Student: How can a helical binder cover a patch of methionines and aromatic rings while also accommodating the charged side chains around it? That is the problem posed by this target, the Co-chaperone HscB C-terminal oligomerisation domain-containing protein from Hanseniaspora.

The target sequence is: MFNKLNRNVILKRSISYDKLFPLTIKSPTNYVINLDKLRKENRQLLLQNRNDSIKTGEINDTYKNLSDDVSRYILYTNTLFNNNIDVGGIDSDPRFNKINDFEFLEEVMDTMEQTDSIRNIEELETMKSNVEESCNDLKTGIERDFENKSFEDSLQKFMKLKYLNNIKNHIDRRIEVVEEMEEN

The starting minibinder is: MRDEKERYERLEKLAERFAKRYEKVEKSGDGKDDEDYRTFFQQMLEQIEELLEKEEKKLEKER

Predicted complex (target, then binder):
């Protein structure tokens, strides 16, 4: 009985993210989404369901997963390819920590070294914008890979996306350091 | 053959650059945010070292 009840609850509440957020997400492969639109739809759904704590929990959990590129990728791959990957375990999973692209790793190091030498906030913001453009290209490629049912191709792009996200975080920390120097 | 040797030498230099930067990050140790950054660099260095091993084996086979 206990296992049967848990399976029934899971199956009933396993609403696909594209059905839960139909204004933002047009299909199960639609990985590139407008985050402002997602935020607005999330608020509307929470207001509509404010008296149903189970439903609002589902809405909040799905919104949280959709709002971040990493957790969104895991959610989509689990749905599209029947994976059972836990977002919290991806750093220790050998599938998610292997990049075979030396030229990309070289570019990552070059970018990080350039970031450390730049003292102009406008140049740092330009560098961040270029990295964001590269991230957007990878996400578009991931969406295409999902449409083509190419898990392994999407995984390689996702690994690069993780590295570029770390570069964006590094640039943001560098901007904070430079801003502090200018205030003093 | 020359392309493979050149690739190995570039990887070796890349590994040195990452190791030097990882050492800097370890010394500066400024708080909780630095742990995620150290983990990122450690993973990159391990990845580069794996690539170096593969290229070294390729060069040894070609001898």

Tutor: All structures and binding outcomes here are computed by a model, not measured. Residues numbered up to 63 belong to the binder, and all higher numbers to the target. Initially, the binder's first helix lies along F102, L105 and M109, with arginines reaching the neighbouring acids. Its second helix meets V108, M112, Y163 and H170. Each candidate is built on the current lead and compared with it.

Student: Does F41Y do anything to binding at all?

Tutor: Not really, it's predicted to be neutral. Tyrosine rests against target M112 just as phenylalanine does, and its hydroxyl finds no partner on the target. The starting design remains the lead.

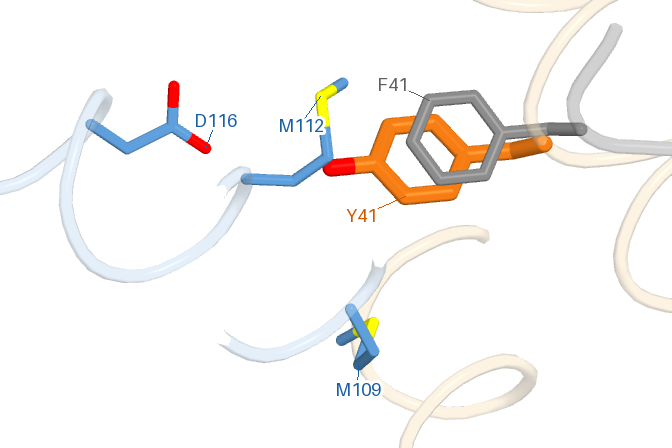
F41Y near target M109, M112 and D116, with the old side chain gray, the new one orange and target residues blue. Here and below, any dashes link polar atoms that lie close in one sampled model; only those that persist from model to model count as bonds in the text.

Student: What's the binding outcome of F40H with E50F?

Tutor: No meaningful predicted shift, so neither is kept. H40 gives up target M112 but hydrogen-bonds to N166, while F50 lies against K98, which the glutamate only grazes. Gains and losses may cancel.

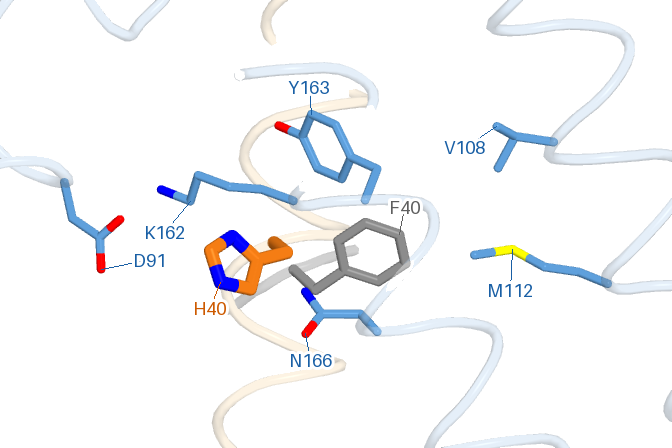
F40H with target V108, M112, Y163 and N166.

Student: Do R10K and F18M strengthen binding?

Tutor: No, modelled binding stays about the same, and the lead stands. K10 still touches target F102 but lacks the salt bridge to E106. Methionine takes over the ring's contact with M109, suggesting that position 18 needn't be aromatic.

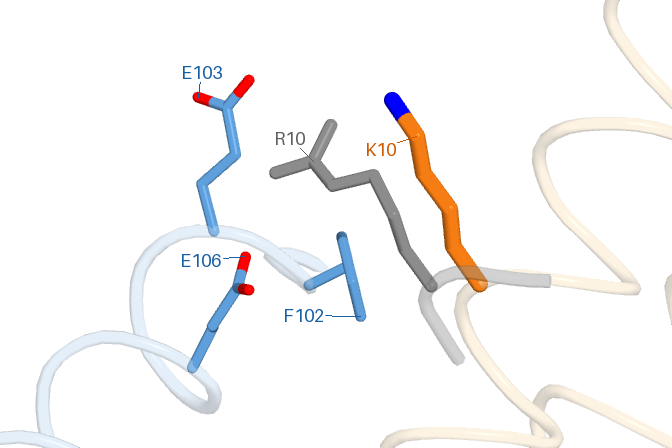
R10K with target F102, E103 and E106.

Student: Does the candidate with L14H and F40T gain or lose affinity?

Tutor: Neither; predicted affinity is conserved, and the pair is set aside. H14 leaves target F102 and L105 and hydrogen-bonds to D110. T40 retains M112 and Y163 and hydrogen-bonds to N166. The new polar contacts may offset the lost nonpolar ones.

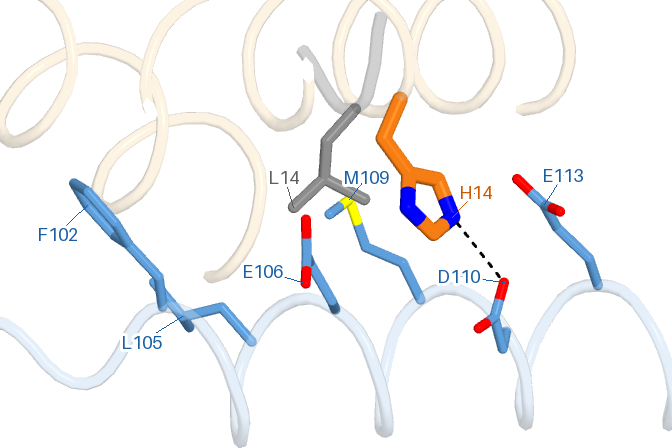
L14H with target F102, L105, M109 and D110.

Student: Does Y37L bind more tightly or more loosely?

Tutor: Neither; it's expected to bind about as well, so tyrosine stays. Leucine still touches target H170 but cannot hydrogen-bond to it, and no longer reaches M112. Those contacts seem dispensable here.

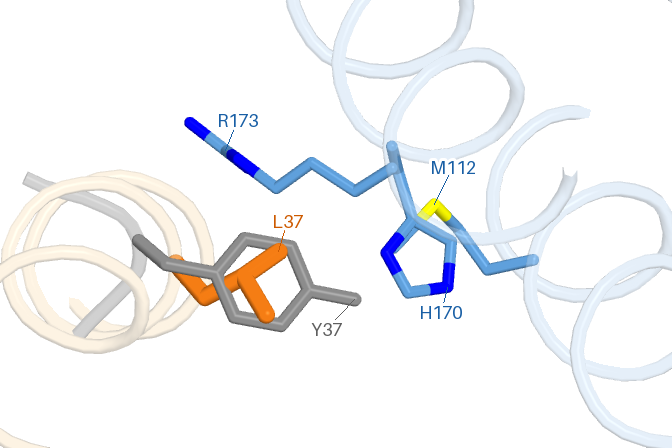
Y37L with target M112, H170 and R173.

Student: Does L14R leave the target bound more firmly?

Tutor: No, just as firmly in the model, and it isn't adopted. Arginine keeps target M109 but exchanges leucine's other contacts for salt bridges to D110 and E113. Binder R17 loses its own bridge to D110, so the charge pairing may be partly just redistributed.

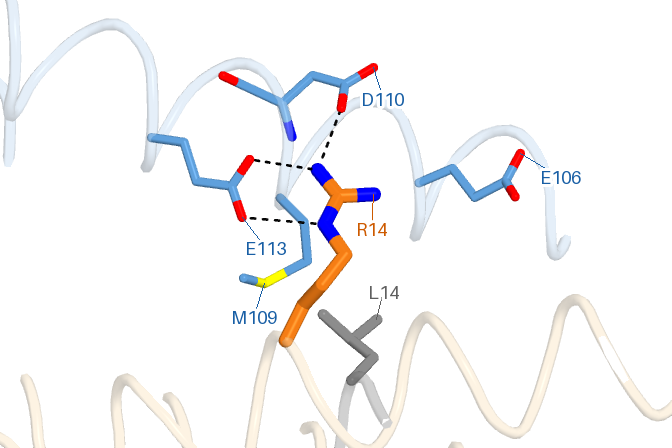
L14R with target E106, M109, D110 and E113, the old binder overlaid on the new pose.

Student: Do R17H and M44F do anything to binding?

Tutor: Yes, they're predicted to weaken it, and both are dropped. In the lead, R17 pairs with target D110 and E113, while M44 nestles against V108 and Y163. This candidate's placement is too uncertain to describe new contacts. Lost charge or a bulky ring could be responsible.

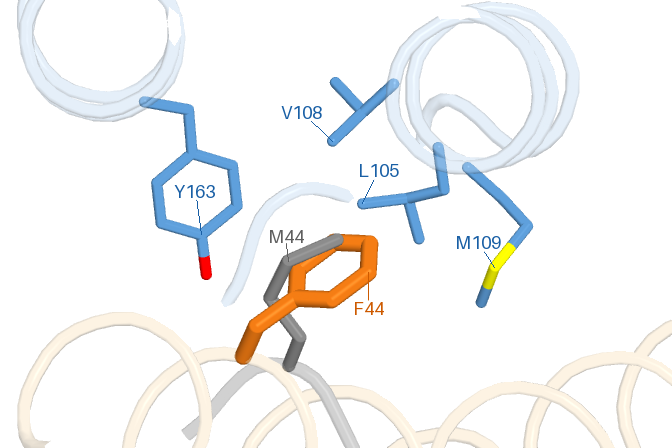
M44F with target L105, V108, M109 and Y163.

Student: What's the outcome of I48L?

Tutor: No meaningful change in computed binding, so isoleucine stays. Both isomers only brush target L105, which probably leaves little for their shapes to influence.

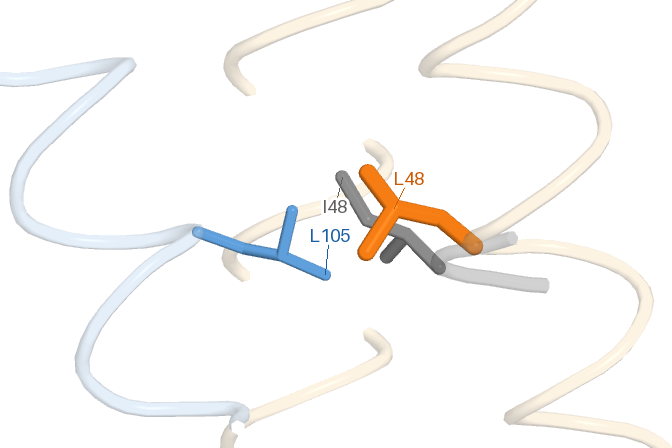
I48L beside target L105.

Student: Do R21A and Q47N strengthen binding?

Tutor: Yes, predicted binding strengthens, and this becomes the current lead. Alanine gives up arginine's packing on target M109 and M112 and its bonds to D116 and H170. The shorter N47 keeps the hydrogen bond to the I99 backbone and now packs against that residue too. Binder Q43 also gains a hydrogen bond to D91. The second helix may sit better, but neither mutation can be credited alone.

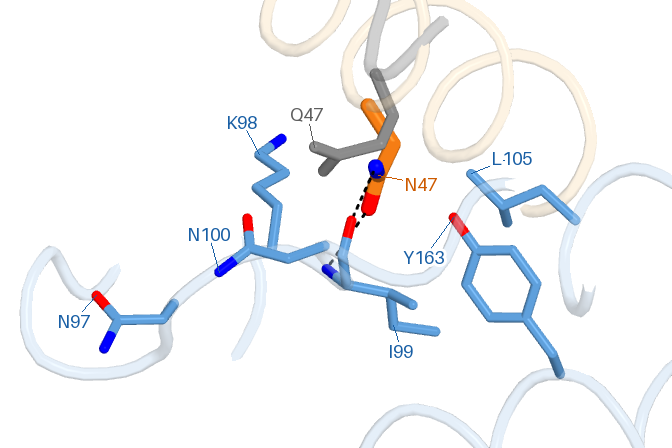
Q47N with target K98, I99 and N100.

Student: Does adding D33N and Y37L gain or lose affinity?

Tutor: Neither; modelled affinity holds, and the lead is unchanged. N33 hydrogen-bonds to target R173, which aspartate hardly reaches, while L37 loses tyrosine's contact with R173. One may compensate for the other.

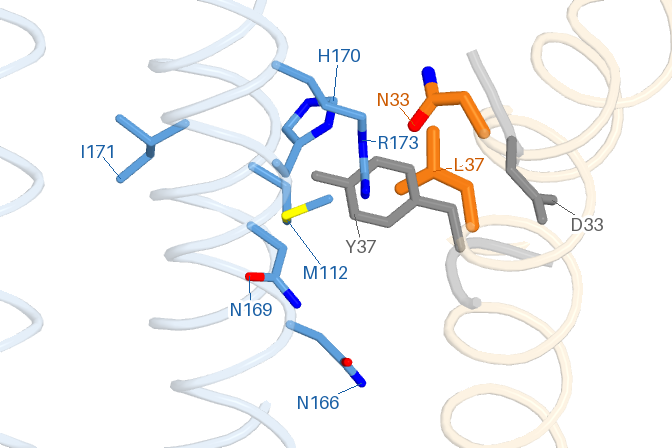
Y37L and D33N with target M112, H170 and R173.

Student: Does F18A bind more tightly or more loosely?

Tutor: More tightly, by prediction, and it joins the lead. Alanine scarcely touches target M109, but binder F41 shifts from M112 onto M109, and F40 gains V108. Removing the ring plausibly makes room for the second helix to settle, so giving up a contact can help.

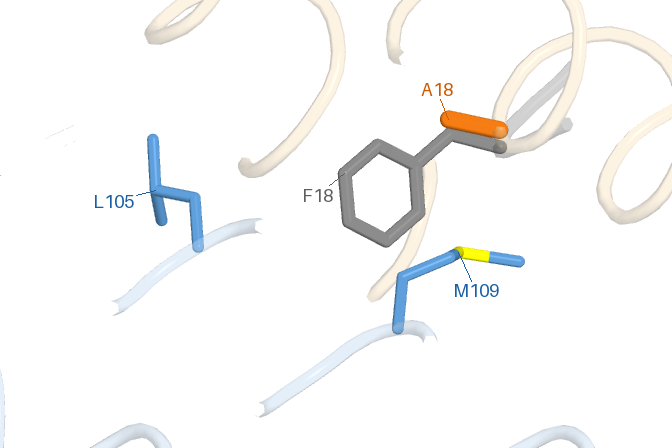
F18A with target L105 and M109.

Student: Do R10E and R17S leave the target bound more firmly?

Tutor: No, far less firmly in the model, so both arginines stay. The salt bridges to target E106, D110 and E113 disappear, and E10 brings negative charge to an acidic surface. Lysine at 10 is tolerated without its bridge, which suggests that the charge reversal, the loss of R17, or both do the damage.

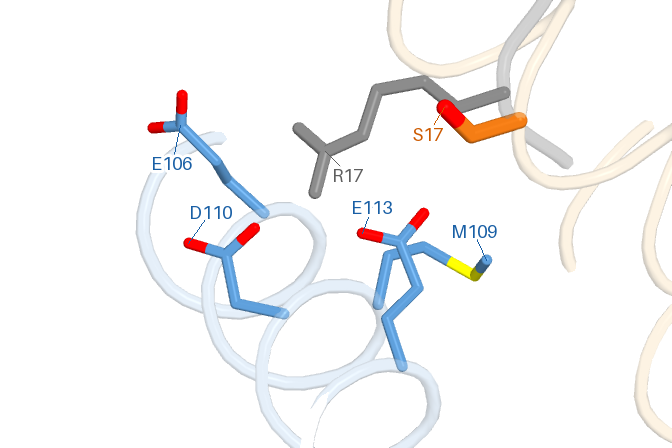
R17S with target E106, M109, D110 and E113.

Student: Do F41Y and M44L do anything to binding?

Tutor: Yes, they greatly strengthen predicted binding, giving a new lead. Y41 keeps the contact with target M109. L44 keeps Y163 and trades V108 and M109 for L105. Branched leucine may fit this hydrophobic patch better than flexible methionine. F41Y alone is neutral in the starting design, which points toward leucine, though the surroundings have since changed.

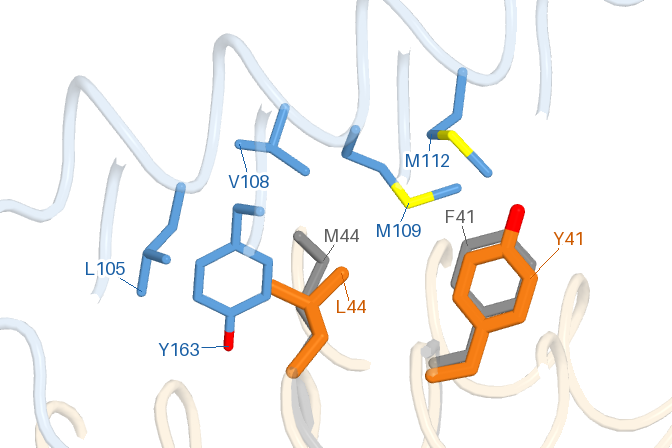
M44L and F41Y with target L105, V108, M109, M112 and Y163.

Student: What's the binding outcome of A18F with E50Y?

Tutor: A large predicted reduction, so the lead stands. The restored ring barely reaches target M109, and binder L44 slips from L105 to V108. Y50 gains a hydrogen bond to N100 but loses the salt bridge to K98. Crowding at 18 would fit the earlier benefit of alanine, though the lost charge may matter too.

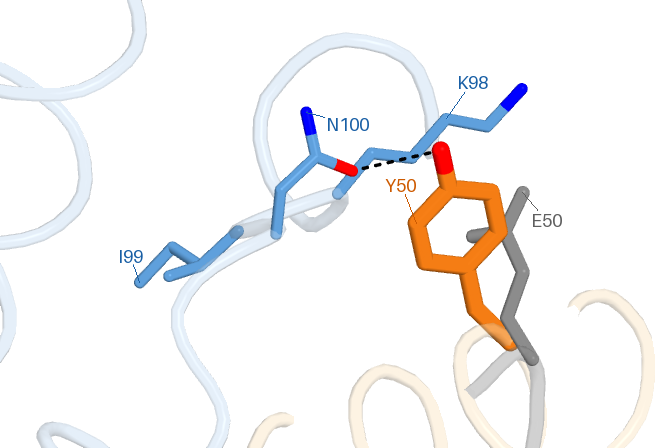
E50Y with target K98, I99 and N100.

Student: Do A21Y and L44E strengthen binding?

Tutor: No, computed binding gets much weaker, and both are discarded. Y21 makes no lasting target contact. E44 forms a backbone hydrogen bond with target Y163 but puts a carboxylate against L105 and M109, where shedding water is probably costly. Binder D33 also loses its salt bridge to R173. The blame can't be divided.

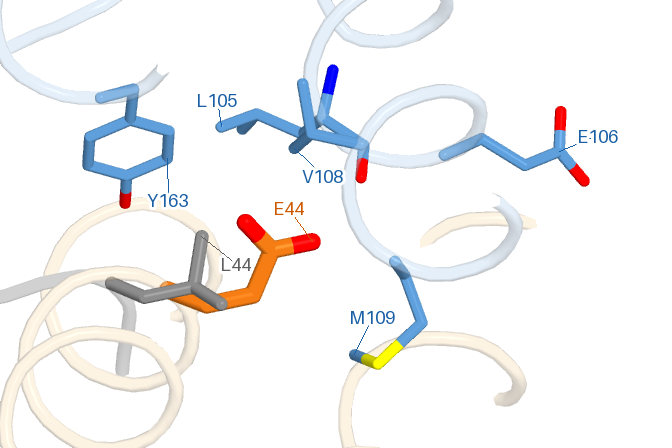
L44E with target L105, V108, M109 and Y163.

Student: On the current lead, does Y37L gain or lose affinity?

Tutor: Neither; predicted affinity is conserved, and tyrosine is retained. Leucine touches only target H170, giving up M112 and the hydrogen bonds to H170 and R173. Binder Y41 picks up M112 and F40 reaches I167, perhaps making up the difference.

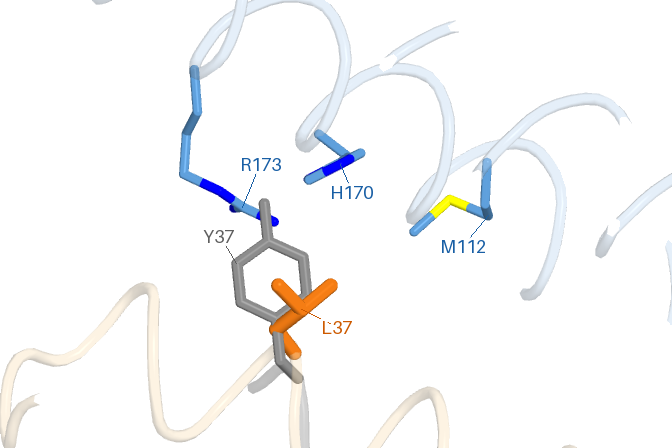
Y37L with target M112, H170 and R173.

Student: Does the candidate with Y37T and L44F bind more tightly or more loosely?

Tutor: More loosely, the model predicts, so it isn't kept. T37 retains only a hydrogen bond to target R173, and binder D33 and D36 lose their salt bridges to that arginine. F44 adds V108 and M109 to leucine's contacts, yet touching more needn't mean fitting better. Either mutation could be the cause.

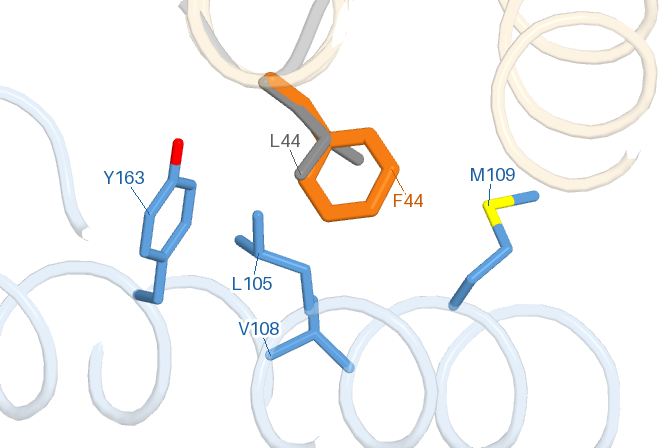
L44F with target L105, V108, M109 and Y163.

Student: Does E46G leave the target bound more firmly?

Tutor: No, it's expected to hold just as firmly, and glutamate stays. It only skims target N97, and glycine makes no consistent contact, so there seems little to lose.

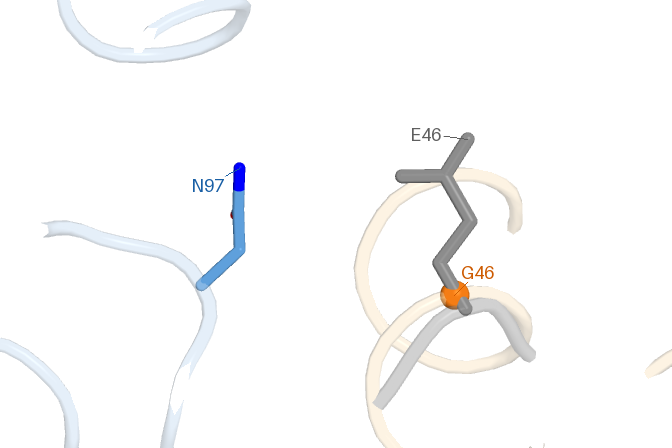
E46G beside target N97.

Student: Which design comes out best overall?

Tutor: The one carrying F18A, R21A, F41Y, M44L and Q47N. It has a confidently modelled interface and far better predicted binding than the start.

Its sequence is: MRDEKERYERLEKLAERAAKAYEKVEKSGDGKDDEDYRTFYQQLLENIEELLEKEEKKLEKER

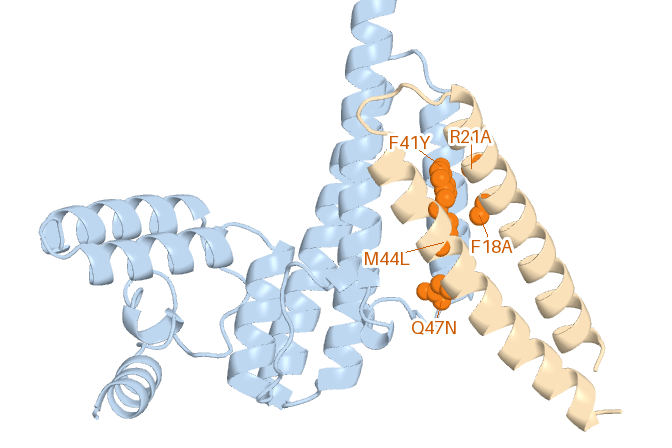
The final complex, with the target pale blue, the binder pale orange and side chains that differ from the start as orange spheres.

Student: So what does this target want from a binder?

Tutor: The predictions favor a well-fitted hydrophobic centre with complementary charges around it. Leucine at binder position 44 meets target L105 and Y163, flanked by aromatics at 40 and 41 covering V108, M109 and M112. L11 and L14 cover F102, although 14 also accepts polar side chains that reach the nearby acids. Alanine is favored at 18 and, with less certainty, at 21.

At the rim, the favored design has arginines at 7, 10 and 17 facing target E103, E106, D110 and E113. Binder D33 and D36 pair with R173, E50 pairs with K98, and N47 hydrogen-bonds to the I99 backbone. Position 37 accepts tyrosine or leucine, and the peripheral positions 46 and 48 tolerate the mutations tried.

The predictions argue against acid facing the acidic edge, replacing R17, a charge or large ring at 44, and renewed bulk at 18 or 21. Those warnings come largely from paired mutations, so each is an inference.